User: How does this starting nanobody sit on its target, an (S)-ureidoglycine aminohydrolase cupin domain-containing protein from Lactuca?

Nanobody: EVQLVESGGGQVETGGSLRLSCQASGSTSSINDMAWFRQRPGKEREFVATISRDGDDITYGSSVKGRFTISRDNAKSTVYLQMNSLKPEDTAVYYCYAVLLFGESWGQGTQVTVSS

Target: MASLIISPPLISSSKRTKPEFKTSHSSTHGGGMIISMQRPLEEIYSIRVEKNVSKERLSELGVSKWSTWKTGKCNVPWDWHVDQLVYIEEGEVRVVPEGSERHMSFVAGDLVRYPKWFEADLWFNGYYQERYSFRAYGDD

Predicted complex (target, then binder):
């Protein structure tokens, strides 16, 4: 259950630069509507997400062989030392990148790839179950 | 709390083989995945291989795939790295790594030196 490890290693990760995110805004002018949207956190932090993943896709990836992790309501900090694929079987995780005021939410049926060096607080508001597998950089 | 101790490092000629072992002690029932990382001279620590608790999910770094084999023996709380067809660029400190139910553990490393 690597994705939910709460203790960082004694050996420091390389320094990473987090994108500075400016406030989002919406505006309306001229009788029309212009909507300004913040960049998705997934783009900023290079989080790859596939929604509502098919059983065929899961079979191709070999998800049935992956490690399982389960938890109830909790909050844990996390630091990835290697890319990790995570398939969420039940529940929701809220992912707050270090230094961010915003979060991403991933739910049952999502396949998420967290990149090496990503750091975040993970929030679970109830029962949660995932399968995960580590991946070398560039593997999909 | 889990301690990891690597062994089997040493010096070997190009094309040779070595087998690394990493034995876990302490709260070993909390160990899930186990892995090997390495740090080559002047480089950042890099992923080598990982193996799931049941041994069913195994992943390799691209530079070692086909030459290295990870395996584990849960009865002995031990993970192995069989390194074949060794090259000078495999010279590194090799670190054992364990994923726990909550947290992680690292070994202190073992030196592997591959000579021409």
């Amino acid at each position: 259950m690597a994705s939910l490890i709460i203790s960082p290693p004694l050996i420091s990760s390389s320094k990473r630069t987090k994108p500075e995110f400016k406030t989002s805004h919406s505006s309306t002018h001229g009788g029309g509507m212009i909507i300004s949207m913040q960049r998705p956190l997934e783009e900023i932090y290079s989080i790859r997400v596939e929604k509502n993943v098919s059983k065929e896709r899961l079979s191709e990836l070999g998800v049935s062989k992956w490690s399982t992790w389960k938890t109830g309501k909790c909050n844990v900090p996390w630091d990835w030392h290697v890319d990790q694929l995570v398939y969420i079987e039940e529940g929701e995780v809220r992912v707050v990148p270090e230094g961010s005021e915003r979060h991403m939410s991933f739910v049952a049926g999502d396949l998420v790839r967290y990149p090496k060096w990503f750091e975040a607080d993970l929030w679970f508001n109830g029962y949660y179950q995932e399968r995960y597998s580590f991946r070398a950089y560039g593997d999909d | 709390e889990v301690q990891l101790v690597e062994s089997g490092g040493g010096q070997v000629e190009t094309g040779g083989s070595l087998r690394l072992s990493c034995q876990a002690s302490g709260s070993t029932s909390s160990i899930n995945d186990m892995a090997w990382f390495r740090q080559r001279p002047g480089k950042e620590r890099e992923f080598v291989a990982t193996i799931s608790r049941d041994g069913d999910d195994i992943t390799y770094g691209s530079s070692v795939k086909g030459r290295f084999t990870i395996s584990r023996d849960n009865a002995k709380s031990t993970v192995y790295l069989q390194m074949n067809s060794l090259k000078p660029e495999d010279t590194a400190v090799y670190y054992c790594y364990a994923v726990l139910l909550f947290g992680e553990s690292w070994g202190q490393g073992t030196q592997v030196t591959v000579s021409s």

Reply: All structures and outcomes here are predictions, with no binder made or tested. Numbering is sequential along each chain, not by an antibody scheme.

The nanobody's CDR1 loop meets target Ser67, Tyr132 and Phe134, while CDR2 lies against target Lys65, Trp66, Ser133 and Phe134. CDR3 reaches the target's N-terminal stretch, Trp69, His81 and Phe134. In the framework, Phe37 and Phe47 rest on target Val82, Trp106 leans on target Pro9 and His81, and the Arg45 backbone hydrogen-bonds to target Lys116. Each mutant is compared with the template, meaning the best design so far.

User: What does Asn32Phe do?

Reply: Asn32, in CDR1, hydrogen-bonds to target Tyr132. The replacement is predicted to be harmful. Phenylalanine only grazes target Thr68, Trp69 and Tyr132, so it probably gives up a polar contact for little packing in return.

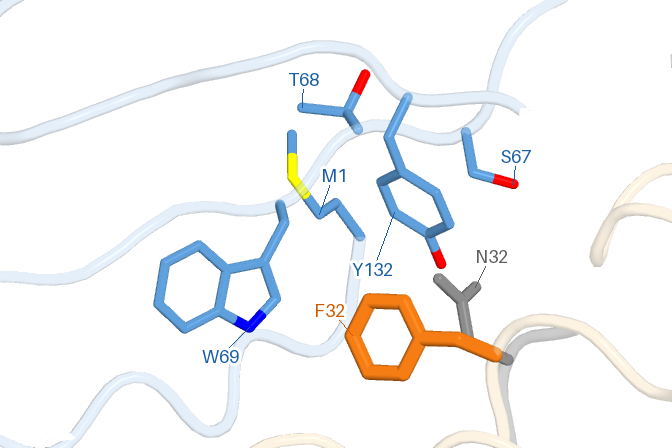
Asn32Phe is shown near target Thr68, Trp69 and Tyr132, with the old side chain gray, the new one orange and target residues blue. Here and below, any dashes link polar atoms that lie close in one sampled model; the description keeps to bonds found in a majority of the models.

User: And Leu101Ile+Gly103Met?

Reply: In CDR3, Leu101 brushes target Trp69, and Gly103 brushes target Ile5 and Ser7. The pair is predicted to be harmless but no improvement, so the template stays. Ile101 settles against target Trp69 and Met103 skims target Trp78, while the pose shifts and binder Thr59 stops packing against target Phe134. Gain and loss may cancel.

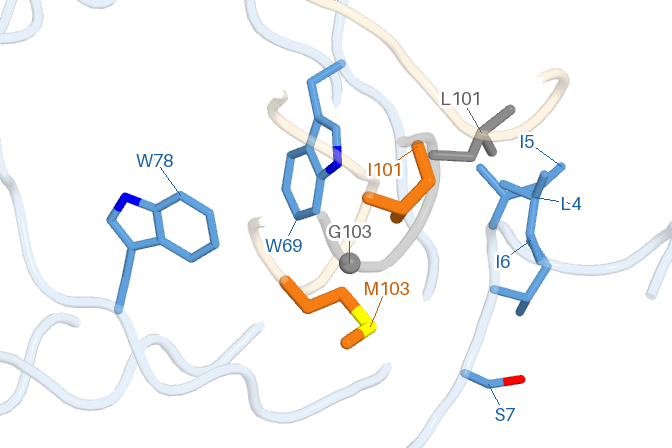
Leu101Ile+Gly103Met appears with target Ile5, Ser7, Trp69 and Trp78.

User: How about Asn32Gly+Phe102Ser?

Reply: Asn32 has its bond to target Tyr132, and Phe102 in CDR3 lies against target Trp69. The calculation disfavors this mutant. Gly32 and Ser102 make only faint contact with target Tyr132 and Val76, respectively, and binder Thr59 loses its packing as the nanobody moves. The missing bond and the missing ring could both contribute.

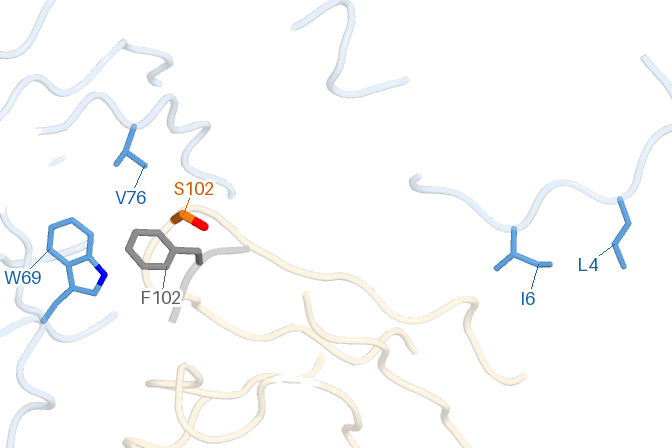
Phe102Ser is shown beside target Trp69 and Val76.

User: What happens with Glu104Ser?

Reply: Glu104, in CDR3, rests against target Ile5 and Pro9 and hydrogen-bonds to target His81. Serine here is predicted to be harmful. The pose changes and Ser104 has no lasting target contact, probably because it is too small to bridge the gap.

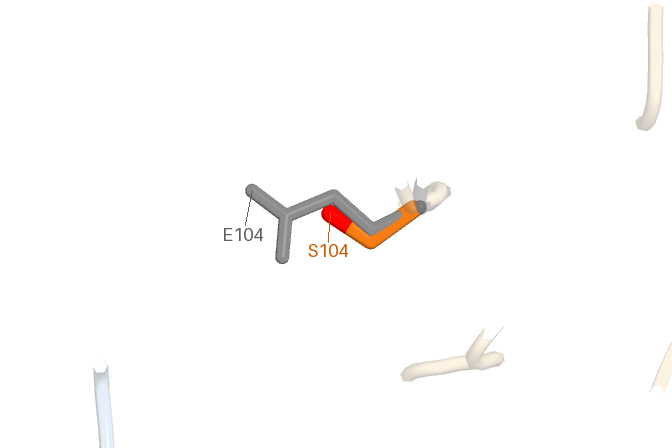
Glu104Ser is shown with the old binder laid onto the new pose.

User: What about Asp57Glu?

Reply: Asp57, in CDR2, sits against target Trp66 and hydrogen-bonds to target Ser133. This mutant is strongly disfavored by the calculation. No reliable pose emerges, so there are no new contacts to read. Since the charge is unchanged, the extra methylene may be more than the site accommodates.

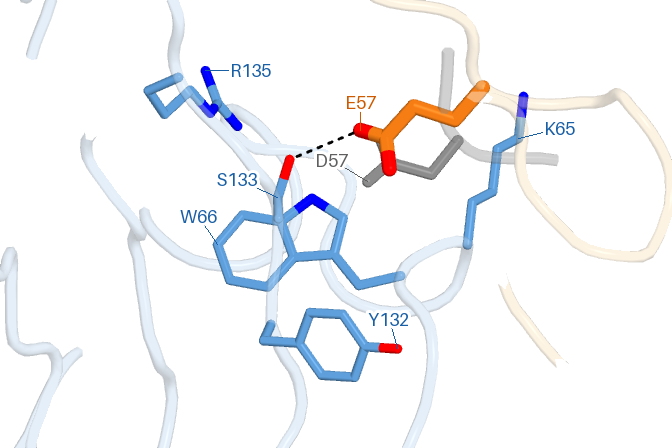
Asp57Glu appears with target Lys65, Trp66 and Ser133.

User: How does Asp33Tyr+Tyr97Ser fare?

Reply: Asp33, in CDR1, hydrogen-bonds to target Ser67 and Tyr132 and presses against target Tyr132 and Phe134. Tyr97, in CDR3, lightly touches target Ile5 and His81. The pair is predicted to be very harmful, and the nanobody cannot be placed with confidence. A bulky ring may disrupt the aspartate's bonds, though the two effects cannot be separated.

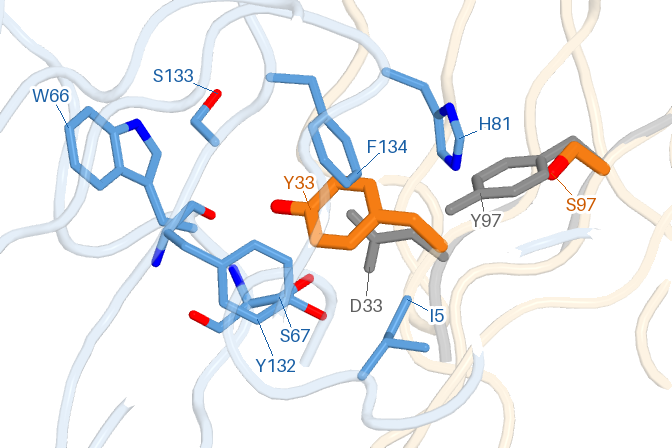
Asp33Tyr+Tyr97Ser is laid onto the template's pose, near target Ser67, His81, Tyr132 and Phe134.

User: And Glu104Asn?

Reply: The template's glutamate contacts target Ile5, Pro9 and His81. The calculation strongly disfavors asparagine, giving no trustworthy pose. It is shorter and uncharged, but the contacts do not explain why it fares worse than serine.

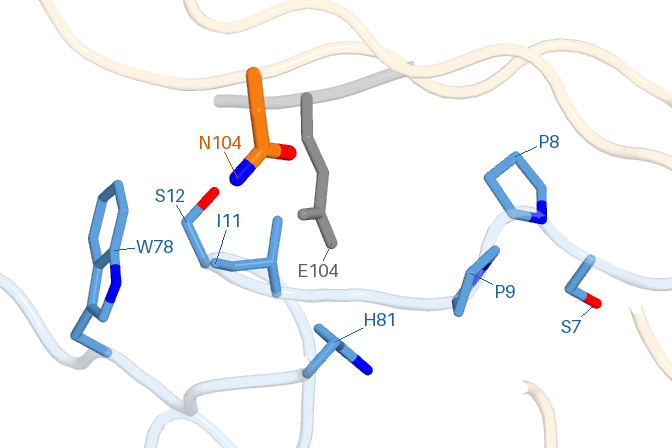
Glu104Asn is shown with target Pro9, Trp78 and His81.

User: What does Thr59Tyr+Glu104Phe do?

Reply: Thr59, in CDR2, lies against target Phe134 and hydrogen-bonds to its backbone, while Glu104 bonds to target His81. Together the replacements are predicted to be very harmful. The placement becomes uncertain, and either large ring could be crowding a site that suits a polar group.

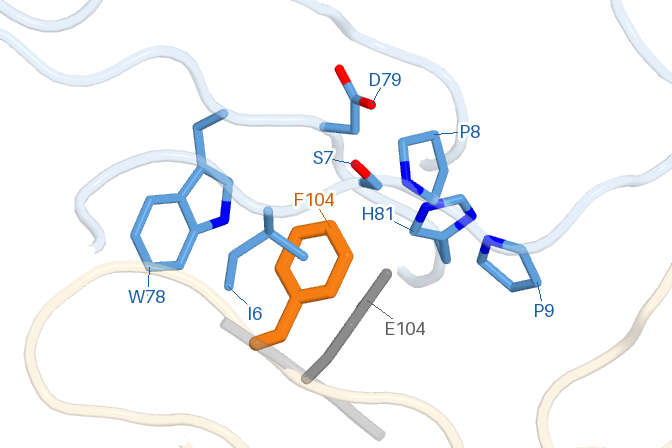
Glu104Phe appears near target Pro9, Trp78, Asp79 and His81.

User: How about Asn32Asp+Glu104Asp?

Reply: The old residues bond to target Tyr132 and His81, respectively. This mutant is neither favored nor disfavored by the calculation, and the starting design remains the template. Asp32 keeps the bond to target Tyr132, as suits its similar shape. In a shifted pose, Asp104 packs against target Trp78, perhaps offsetting the loss of the glutamate's contacts and of binder Thr59's packing.

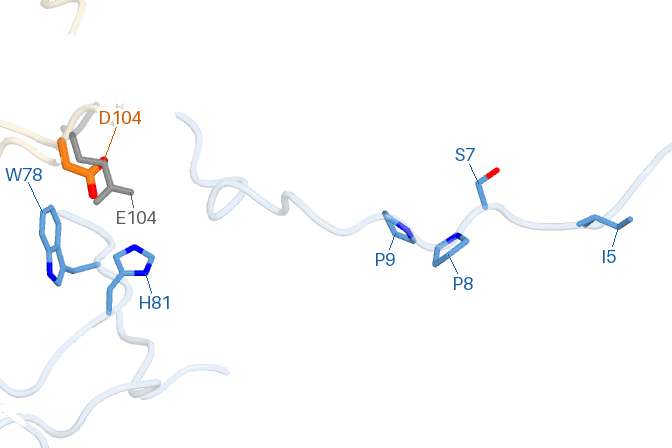
Glu104Asp is shown with target Pro9, Trp78 and His81.

User: What happens with Asp33Glu?

Reply: Asp33 bonds to target Ser67 and Tyr132, beside target Phe134. Lengthening it is predicted to be harmful. Glu33 retains the aromatic packing and the bond to target Ser67, but not the bond to target Tyr132. The nanobody moves, losing Thr59's packing, while its Asn32 bonds to the backbone of target Thr68 and its Glu44 meets target Trp117. Aspartate seems the better length for making both bonds.

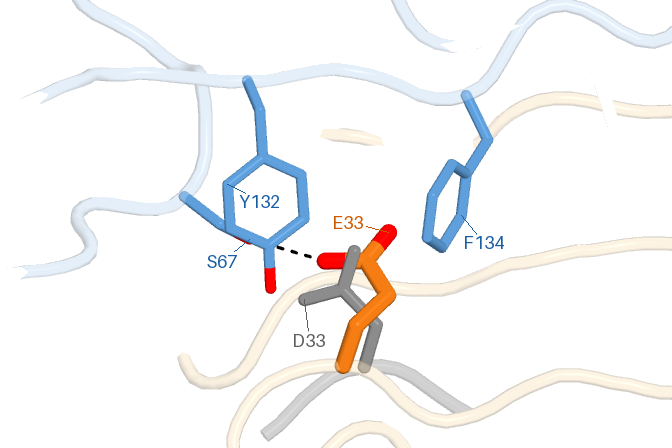
Asp33Glu appears with target Ser67, Tyr132 and Phe134.

User: And Ser52Thr?

Reply: Ser52, in CDR2, just skims target Lys65 and Ser67. Threonine is disfavored by the calculation. Its own contacts stay as faint, but the pose shifts: binder Glu44 and Asp57 gain packing against target Trp117 and Lys65, respectively, while binder Asp33 comes off target Phe134. The added methyl may nudge the loops out of place.

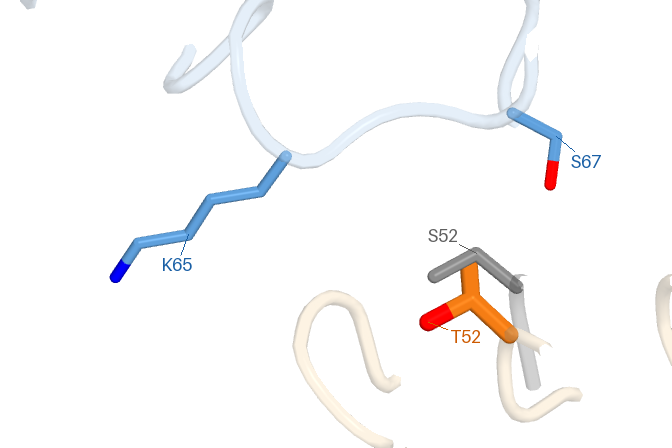
Ser52Thr is shown beside target Lys65 and Ser67.

User: What about Leu101Ser+Gly103Ser?

Reply: Leu101 has only glancing contact with target Trp69, as does Gly103 with target Ile5 and Ser7. The pair is predicted to be helpful, and this mutant becomes the template. Ser101 grazes target Ser7, Pro8 and Trp69, and Ser103 has no stable target partner. In the new pose, binder Glu44 meets target Trp117 and binder Asn32 loses its bond to target Tyr132. These contacts do not readily explain the gain, which may come from a change in CDR3's shape.

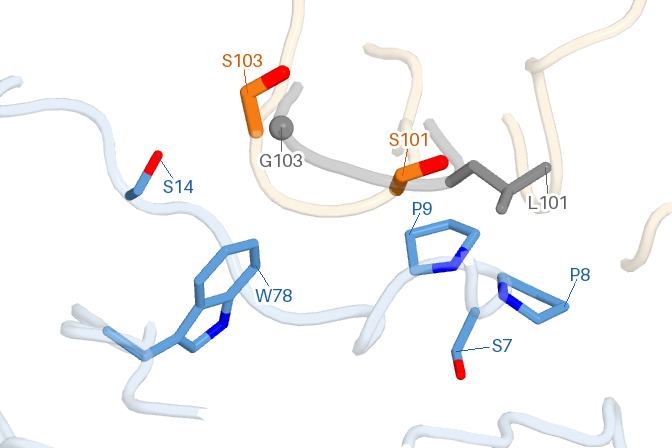
Leu101Ser+Gly103Ser appears near target Ser7, Pro8 and Trp78, with the old binder laid onto the new pose.

User: How does Val99Tyr fare?

Reply: Val99, in CDR3, touches target Met1 and Phe134 in the starting design but has no consistent contact in this template. The calculation favors tyrosine, which is carried forward. The pose adjusts, and Tyr99 packs against target Trp78, Tyr132 and Phe134. Its ring probably fills space among these aromatic side chains that valine cannot.

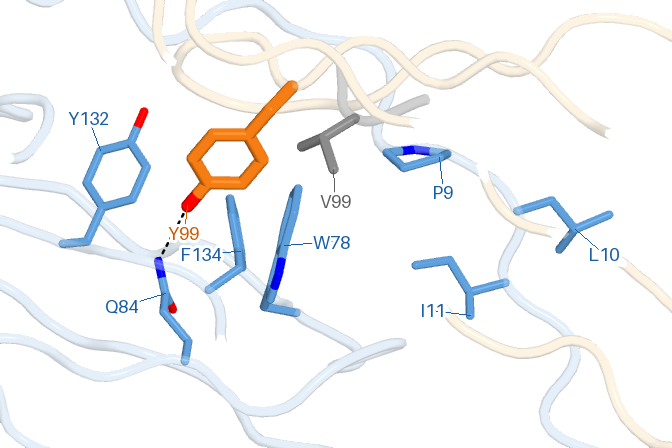
Val99Tyr is shown among target Trp78, Gln84, Tyr132 and Phe134.

User: What does Tyr99Ser do?

Reply: Tyr99 lies against those three target rings. Serine is predicted to be very harmful, so the tyrosine stays. The nanobody shifts and Ser99 merely brushes target Tyr132, supporting the idea that this site rewards a large aromatic surface, which a hydroxyl on a short side chain cannot replace.

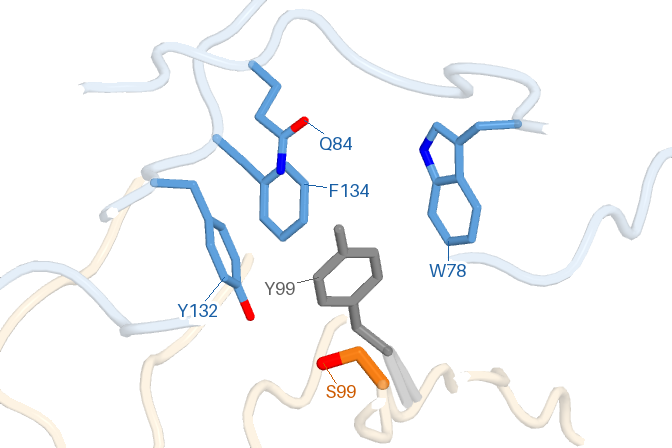
Tyr99Ser appears with target Trp78, Gln84, Tyr132 and Phe134.

User: And Asp56Glu+Glu104Gln?

Reply: In this template, Asp56 in CDR2 grazes target Lys65, and Glu104 hydrogen-bonds to target His81. The mutant is favored by the calculation and becomes the template. Glu56 still only grazes the lysine. With a shift in pose, Gln104 rests on target Trp78 and hydrogen-bonds to both the backbone and side chain of target Asp79. Glutamine keeps glutamate's reach and can donate a hydrogen bond to a carboxylate that glutamate would repel. That is a plausible reason, though neither replacement is assessed alone.

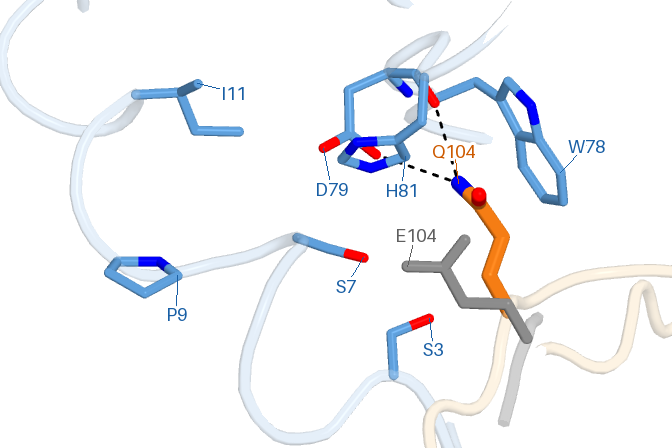
Glu104Gln is shown with target Trp78, Asp79 and His81.

User: How about Asp57Gln+Leu100Gln?

Reply: Asp57 contacts target Trp66 and Ser133, while Leu100 in CDR3 lightly touches target Trp78. The calculation strongly disfavors the pair, leaving the template unchanged. Gln57 lies against target Lys65 and Trp66, bonding to the lysine's backbone instead of target Ser133, and Gln100 remains peripheral. As the pose moves, binder Glu44 gains a bond to target Trp117 and binder Asp33 loses its bond to target Ser67. Given Asp57Glu, extra length at binder position 57 is the likelier cause.

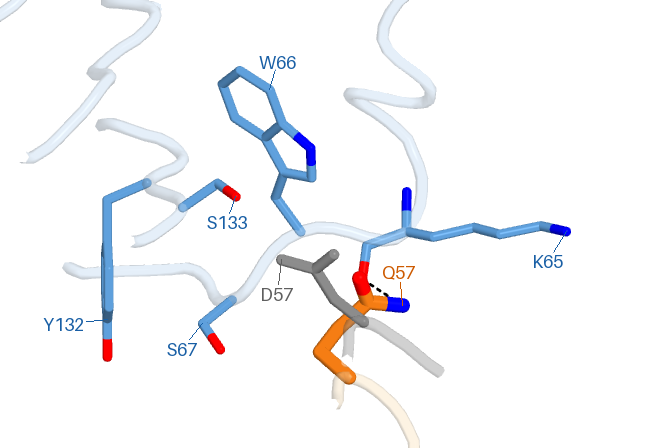
Asp57Gln appears near target Lys65, Trp66, Ser67 and Ser133.

User: Which design comes out best, and what does this target want?

Reply: The best carries Asp56Glu+Val99Tyr+Leu101Ser+Gly103Ser+Glu104Gln. It is strongly favored over the start, with a confidently predicted interface.

Final sequence: EVQLVESGGGQVETGGSLRLSCQASGSTSSINDMAWFRQRPGKEREFVATISRDGEDITYGSSVKGRFTISRDNAKSTVYLQMNSLKPEDTAVYYCYAYLSFSQSWGQGTQVTVSS

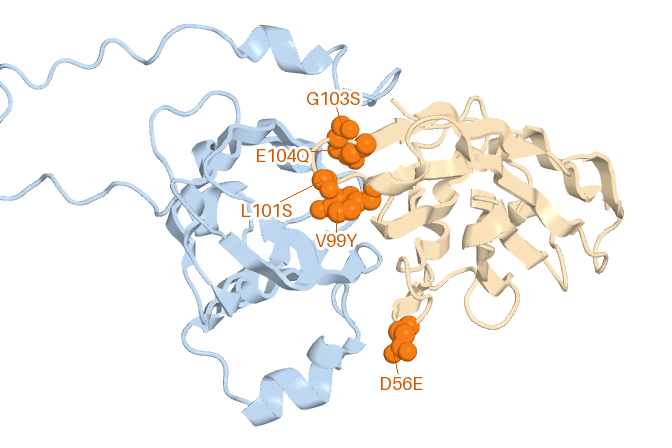
The whole final complex shows the target in pale blue and the binder in pale orange, with side chains that differ from the start as orange spheres.

The predictions favor short aspartates at binder positions 33 and 57, the first bonding to target Ser67 and Tyr132 and the second to target Ser133. They favor tyrosine at 99, which sits among target Trp78, Tyr132 and Phe134 and, in the final design, bonds to target Gln84. Glutamine at 104, facing target Trp78 and Asp79, is favored together with glutamate at 56. Serines at 101 and 103 are likewise favored as a pair, with the Ser101 backbone bonding to target Trp69 in the final design.

Around these, the modelled interface keeps binder Thr59 bonded to the backbone of target Phe134, and binder Phe102 against target Trp69, Thr71 and Val76. Framework Phe37, Phe47 and Trp106 cover target His81 and Val82, though no mutant probes them.

The predictions argue against lengthening binder residues 33 or 57, or placing phenylalanine at 32, threonine at 52, serine at 99, or serine or asparagine at 104. Even one added carbon can be costly where a short polar side chain already fits.